# Nanobody designs against the serine/threonine-protein kinase RsbW

Target sequence: MTTPEQVGTDVDVIEVRTPADVAYVSTLRLTAASLASRCDLTIDDIEDLRLAVDEACALLLPHATVSSPLDARFEVGAGELRVHTSVATSGPADPDRDGFAWTVLGALATAVDVDAGADRLTITVAKKREPQ

Starting nanobody: QVQLQESGGGLVQPGGSLRLSCAASGFTLDLYFLSWVRQAPGEGREWVSSILVSSGRTYYADSVKGRFTIARDNVKNTLYLLMDSLKSDDTAVYYCARYLFFAGGTLSWGQGTQVTVSS

The predicted pose of the binder on its target:
Amino acid sequence: MTTPEQVGTDVDVIEVRTPADVAYVSTLRLTAASLASRCDLTIDDIEDLRLAVDEACALLLPHATVSSPLDARFEVGAGELRVHTSVATSGPADPDRDGFAWTVLGALATAVDVDAGADRLTITVAKKREPQ
Amino acid sequence: QVQLQESGGGLVQPGGSLRLSCAASGFTLDLYFLSWVRQAPGEGREWVSSILVSSGRTYYADSVKGRFTIARDNVKNTLYLLMDSLKSDDTAVYYCARYLFFAGGTLSWGQGTQVTVSS
């Protein structure tokens, strides 16, 4: 299944591609904040997710091949924003899974996942409105 | 240079309470993520709780929610962990950590303080 328009889901998908350069991470951060405001997330949840996207990108960029873009896929749902960020890599990347940045991501995000494939590293962060 | 110094550990019976302190010096920047992390003998470090200085928002590991409270005194520049309803599996060295949100993050650790929960 590669064509999401055939699936009757309540999730809108926005894709952004930038150069894999720290100068453009702010574009992804601003996009995340804008889309999170449509997800019935609190201001604090939006701040958390924005910081999580920054940190995810910071973890990806050192692994990007010279020609790789920075790819982001935003899944906008009711009460949840899910962000998949990725770069192309030369073989499986080692993202230093014991590093404290992952602890920070886990605290800021409702869900964090990493997929270190043969030629692509993907970090997924999600923020879901917490029950009060 | 940031310096972090923990205190307040000790021996306590199950069900008891302790307050840990972490005195911080060096910086007034508001992009810090201040944390408590613990390490039991023979185990890896386990995140316990954090506060985001810019918003004051607090975060807790599921294992400590409802029992532990993180707080910061901005005047004294001191981070606290109030631990209630302590259990034997809370026994660990507790570390204070500061994470700065820029360019790969700058991480500073304290020396740790021992908490032992034993009957």

All structures here are computed, and every statement about binding is a prediction from a modelled interface, not a measurement.

## CDR2 and its neighbouring loops

Design 1, Leu29Pro + Leu52Ile (numbered sequentially along the chain), is expected to help. Position 29 in CDR1 has no steady target contact, and Ile52 in CDR2 only brushes target Leu51, where leucine packed. Elsewhere, the binder's Phe102 backbone gains a hydrogen bond to target Glu55, while a hydrogen bond to target Glu47 and a salt bridge to target Asp45 disappear. The benefit may therefore be indirect. Both changes carry forward.

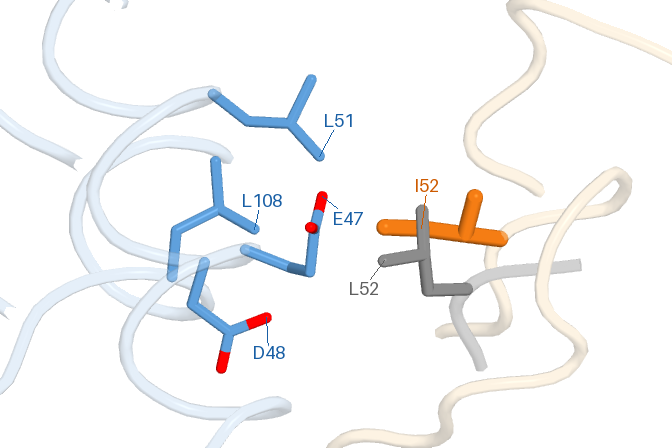
Leu52Ile near target Leu51 and Leu108, with the old side chain gray, the new one orange and target residues blue. The close-ups each come from a single predicted structure, whose polar contacts are dashed; the description keeps to bonds found in a majority of the models.

Design 2, Arg57His + Tyr99Arg + Phe102His, is far less likely to bind than the running best, by the model. No reliable pose emerges, leaving the old contacts as the only guide. In CDR2, Arg57 forms salt bridges with target Asp44 and Asp48, which a shorter, mostly neutral histidine would struggle to keep. In CDR3, Tyr99 hydrogen-bonds to target Glu55 and lies against target Phe100, Ala101 and Val104.

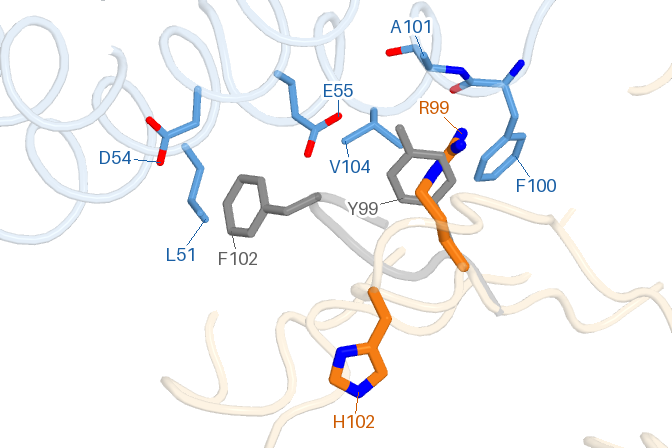
Tyr99Arg and Phe102His laid onto the earlier pose, near target Glu55, Phe100 and Val104.

Design 3, Phe33Arg + Arg57Gln, is expected to hurt badly. The model cannot place it with confidence. Arginine brings a charge to where CDR1's Phe33 covers nonpolar target Val104 and Ala107, while glutamine removes the charge facing the target's aspartates. Either could be responsible.

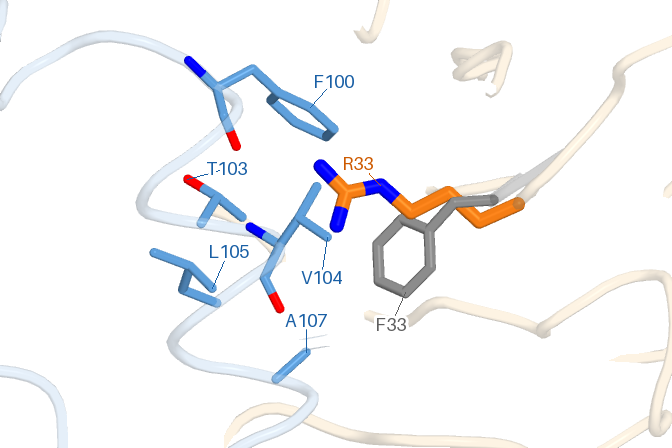
Phe33Arg laid onto the earlier pose, beside target Val104 and Ala107.

## CDR3 and CDR1 position 35

With Phe101Val + Phe102Leu + Leu107Ile, design 4 is much less likely to bind, by the model. Its placement is uncertain. In the running best, Phe101 rests on target Glu55, Val104 and Leu108, Phe102 on target Leu51, Asp54 and Glu55, and Leu107 on target Phe100. All three replacements are hydrophobic, so that property alone seems insufficient in CDR3.

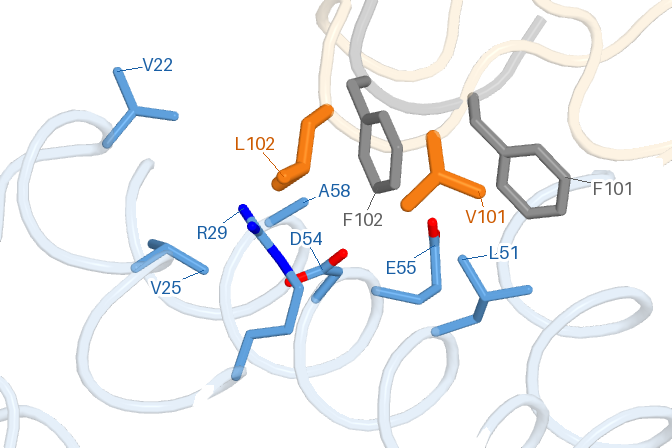
Phe101Val and Phe102Leu, with target Leu51, Asp54, Glu55 and Ala58.

Design 5 combines Arg57Asn + Phe101Thr and is expected to hurt greatly. It has no dependable pose. Asparagine cannot make Arg57's salt bridges, and threonine puts a small, polar, beta-branched residue where a ring meets target Val104 and Leu108.

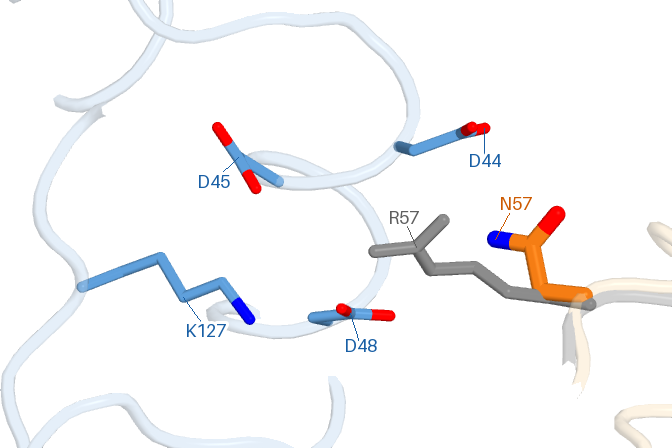
Arg57Asn, with target Asp44, Asp45, Asp48 and Lys127.

By the model, Ser35Arg + Phe102Gly leaves design 6 far less likely to bind. No convincing complex forms. Ser35 in CDR1 just reaches target Phe100, and a long, charged arginine may not fit there. Glycine also removes the side-chain packing of binder position 102.

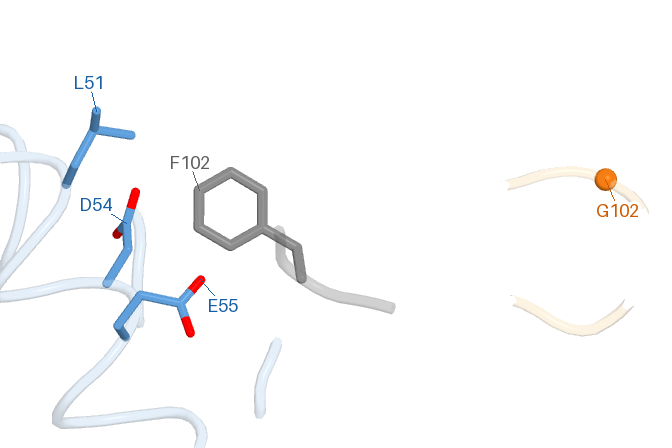
Phe102Gly laid onto the earlier pose, beside target Leu51, Asp54 and Glu55.

Design 7, Ser35Arg + Phe102Tyr, is expected to hurt severely. The pose is again unresolved, although position 102 keeps a ring. That casts suspicion on the shared Ser35Arg without isolating it.

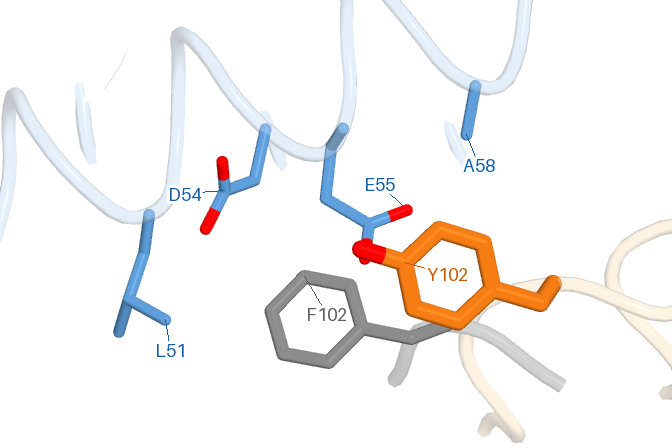
Phe102Tyr laid onto the earlier pose, near target Leu51, Asp54, Glu55 and Ala58.

## The aromatic side chains of CDR1 and CDR3

Design 8, Phe33Tyr + Phe101Tyr + Leu107Ile, is much less likely to bind, by the model. The nanobody shifts: its Tyr33 hydrogen-bonds to target Glu55 and leaves target Ala107, its Tyr101 moves to target Asp54, and its Tyr99 loses target Val104. Ile107 still meets target Phe100. The added hydroxyls may draw the rings away from nonpolar surface toward the acids.

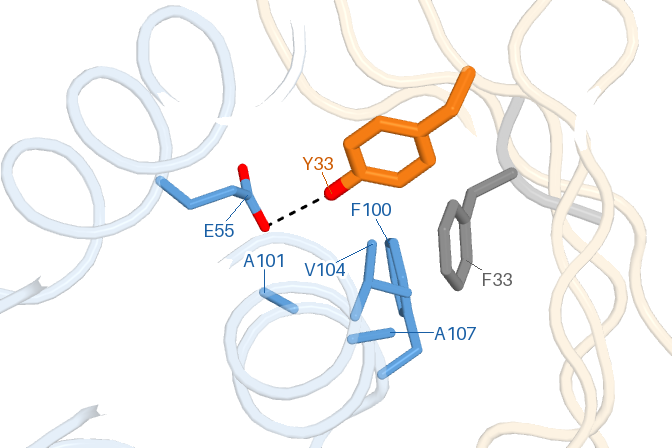
Phe33Tyr, with target Glu55, Phe100, Val104 and Ala107.

Design 9, Val53Thr + Phe101Leu + Phe102Gly, is expected to make little difference. Position 53 in CDR2 has no lasting contact either way. Leu101 only grazes target Glu55 and Val104, while Gly102 keeps the backbone hydrogen bond to target Glu55. Both rings thus appear dispensable, which further implicates Ser35Arg in design 6. The running best remains design 1.

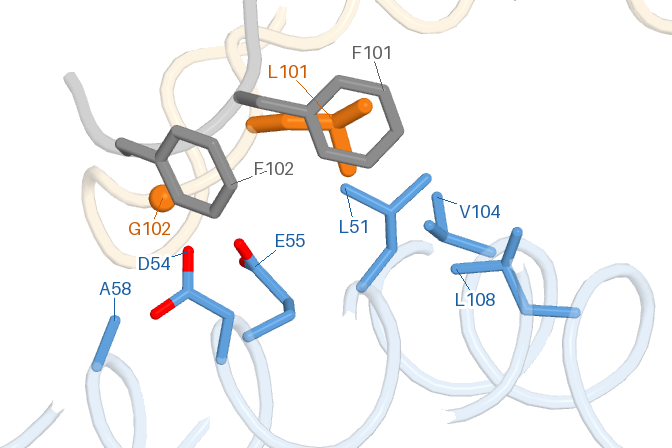
Phe101Leu and Phe102Gly, with target Leu51, Glu55, Val104 and Leu108.

Phe33Trp + Phe101Ser + Leu107Phe, in design 10, is expected to hurt a great deal. The model settles on no clear arrangement. Larger rings at binder positions 33 and 107 may crowd target Val104 and Phe100, while serine gives up the nonpolar contacts of Phe101.

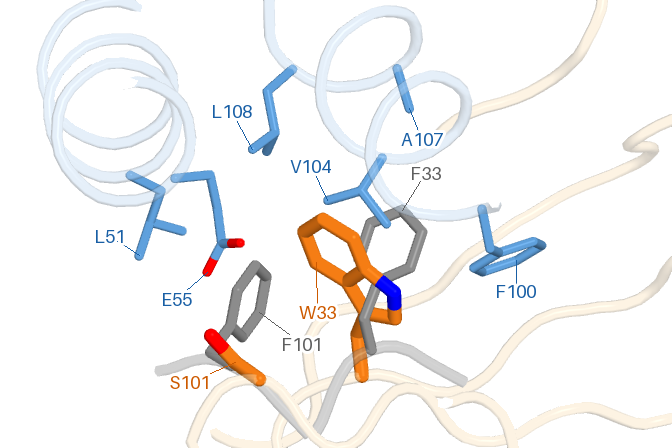
Phe33Trp and Phe101Ser laid onto the earlier pose, near target Val104, Ala107 and Leu108.

Design 11 carries Ser35Ile + Phe102Val + Leu107Ile and is far less likely to bind, by the model. With no trustworthy pose, the reasons are tentative. Ile35 may be too bulky beside target Phe100, and beta-branched Val102 may disfavor the backbone shape that reaches target Glu55.

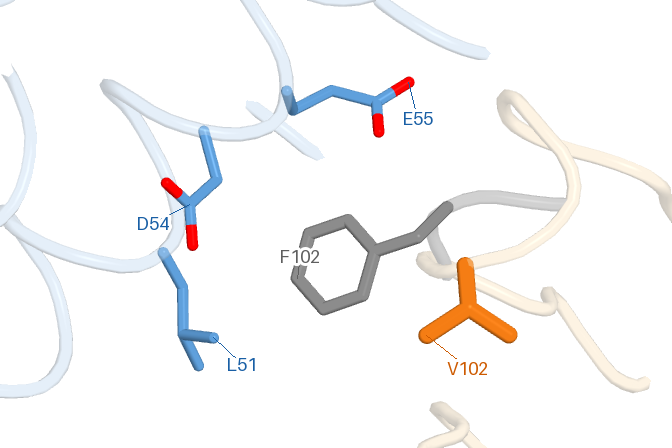
Phe102Val, with target Leu51, Asp54 and Glu55.

Design 12, Ser35Gly + Tyr99Trp + Phe101Met, is expected to hurt sharply. It cannot be placed reliably. Tryptophan is larger than the binder's Tyr99 and lacks its hydroxyl, so it may disturb both the packing and the hydrogen bond to target Glu55. The other changes may contribute too.

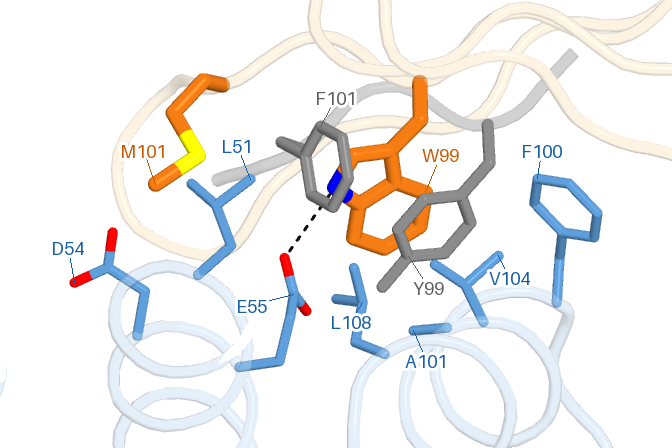
Tyr99Trp and Phe101Met, with target Glu55, Phe100, Val104 and Leu108.

## CDR3 along target Glu55

By the model, design 13, Phe33Trp + Tyr99His + Phe102Leu, is much less likely to bind. Trp33 holds no steady contact where phenylalanine covers target Val104 and Ala107. His99 keeps only target Phe100, losing the hydrogen bond to target Glu55. The binder's Phe101 also stops packing on that glutamate, and Leu102 merely skims it, without the backbone bond. Polar and nonpolar contacts erode together.

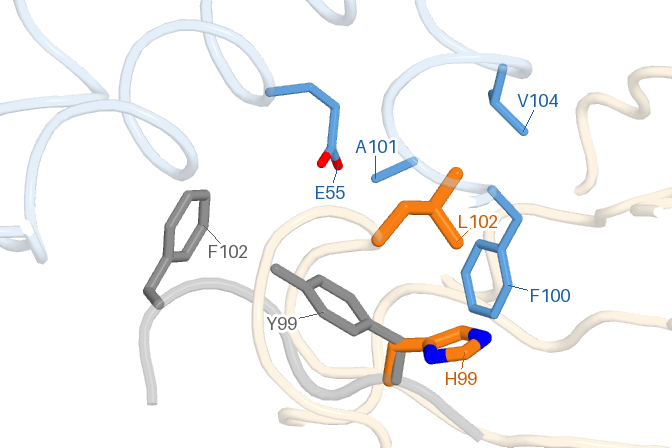
Tyr99His and Phe102Leu near target Glu55, Phe100 and Val104, with the old binder laid onto the new pose.

Design 14, Leu31Asn + Ser55Asn + Phe101Leu, is more likely to bind, by the model. Position 31 in CDR1 has no stable contact before or after. The binder's Asn55, in CDR2, now lightly touches target Glu47 and Leu51, and Leu101 trades the ring's packing for slight contact with target Glu55 and Val104. These contacts do not explain the gain. This becomes the running best.

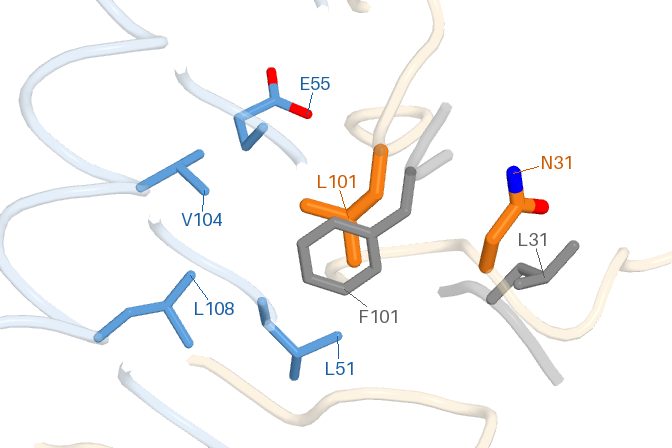
Leu31Asn and Phe101Leu, with target Leu51, Glu55, Val104 and Leu108.

In design 15, Arg57Met + Phe102Tyr + Leu107Arg is expected to hurt heavily. No credible pose results. Methionine has much of arginine's reach but no charge to pair with target Asp44 and Asp48, and Arg107 replaces a nonpolar partner of target Phe100 with a charged one.

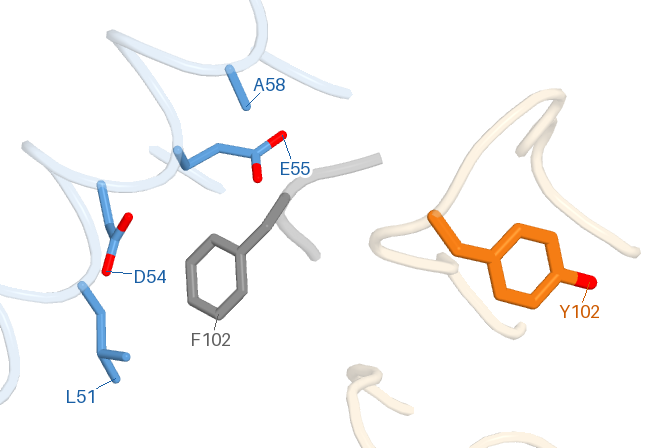
Phe102Tyr laid onto the earlier pose, beside target Leu51, Asp54, Glu55 and Ala58.

Design 16, Phe102Gly + Ala103Ser + Leu107Ile, is expected to help. Gly102 sheds the ring's packing but retains its backbone hydrogen bond to target Glu55, and the binder's Gly104 backbone now bonds to that residue too. Ser103 brushes target Glu55 as well as Ala58. Ile107 stays on target Phe100, now joined by the binder's Phe33. A more flexible loop may fit better around the glutamate, though no single change can be credited. All three carry forward.

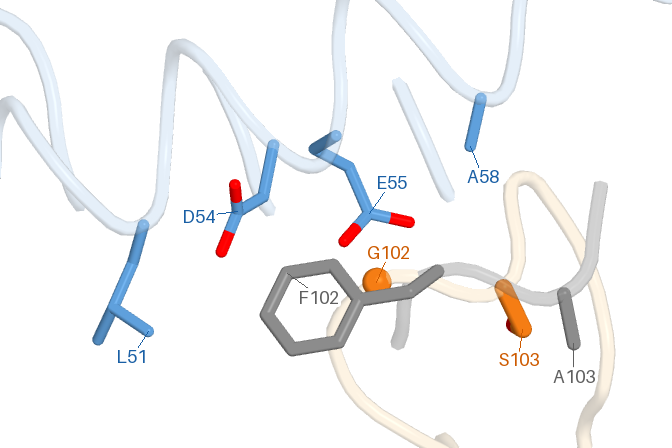
Phe102Gly and Ala103Ser, with target Leu51, Asp54, Glu55 and Ala58.

With Tyr99Leu + Leu101Lys + Gly105Val, design 17 is far less likely to bind, by the model. Its position on the target is unresolved. Leucine cannot supply Tyr99's hydrogen bond, lysine brings a charge near target Val104, and valine adds bulk where CDR3's Gly105 passes target Glu55 and Ala101.

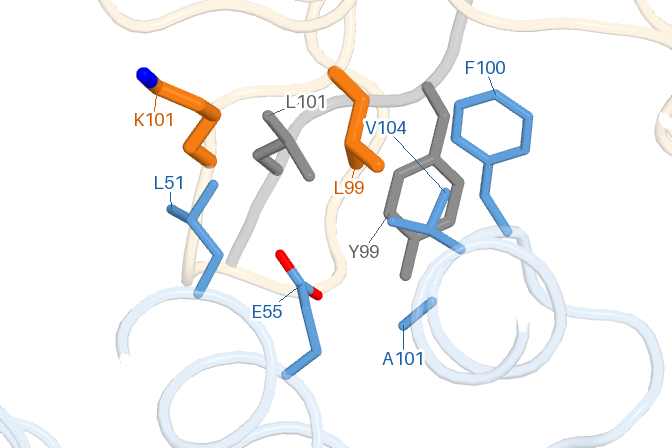
Tyr99Leu and Leu101Lys, with target Glu55, Phe100, Ala101 and Val104.

## The whole interface

The overall best is design 16, which has a confidently modelled interface and is predicted to be far more likely to bind than the starting nanobody. It carries Leu29Pro + Leu31Asn + Leu52Ile + Ser55Asn + Phe101Leu + Phe102Gly + Ala103Ser + Leu107Ile.

Its sequence: QVQLQESGGGLVQPGGSLRLSCAASGFTPDNYFLSWVRQAPGEGREWVSSIIVSNGRTYYADSVKGRFTIARDNVKNTLYLLMDSLKSDDTAVYYCARYLLGSGGTISWGQGTQVTVSS

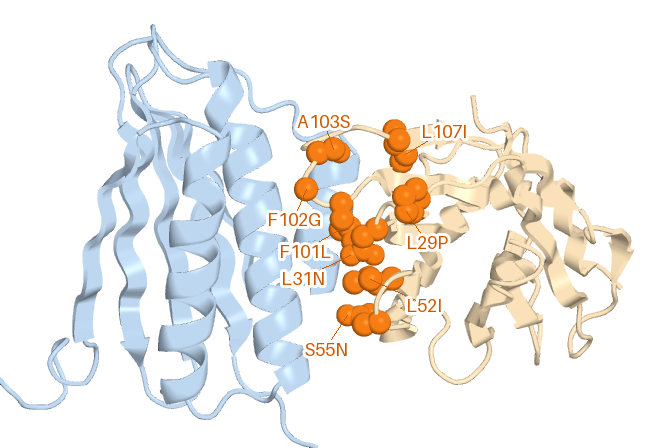
The final complex, with the target pale blue, the binder pale orange and side chains that differ from the start as orange spheres.

The predictions favor a largely nonpolar cover for the target's helical stretch from Phe100 to Leu108. Binder Phe33, Ser35, Val37, Tyr99, Ile107 and Trp109 gather around target Phe100, while framework Trp47 lies on target Thr103 and Ala107. The better designs keep phenylalanine at binder position 33, serine at 35, and leucine or isoleucine at 107.

They also favor partners for the target's acids. Binder Arg57 pairs with target Asp44 and Asp48, despite the like charge of nearby target Lys127, and binder Tyr59 hydrogen-bonds to target Asp48. Target Glu55 takes hydrogen bonds from binder Tyr99 and the CDR3 backbone at 102 and 104. Leucine at 101 and glycine at 102 serve this loop without rings.

The predictions disfavor designs that remove the charge at binder position 57, replace Phe33 or Tyr99, enlarge Ser35, or put a charge against the nonpolar patch. Each of these was tried only alongside other changes, so the individual warnings remain inferences.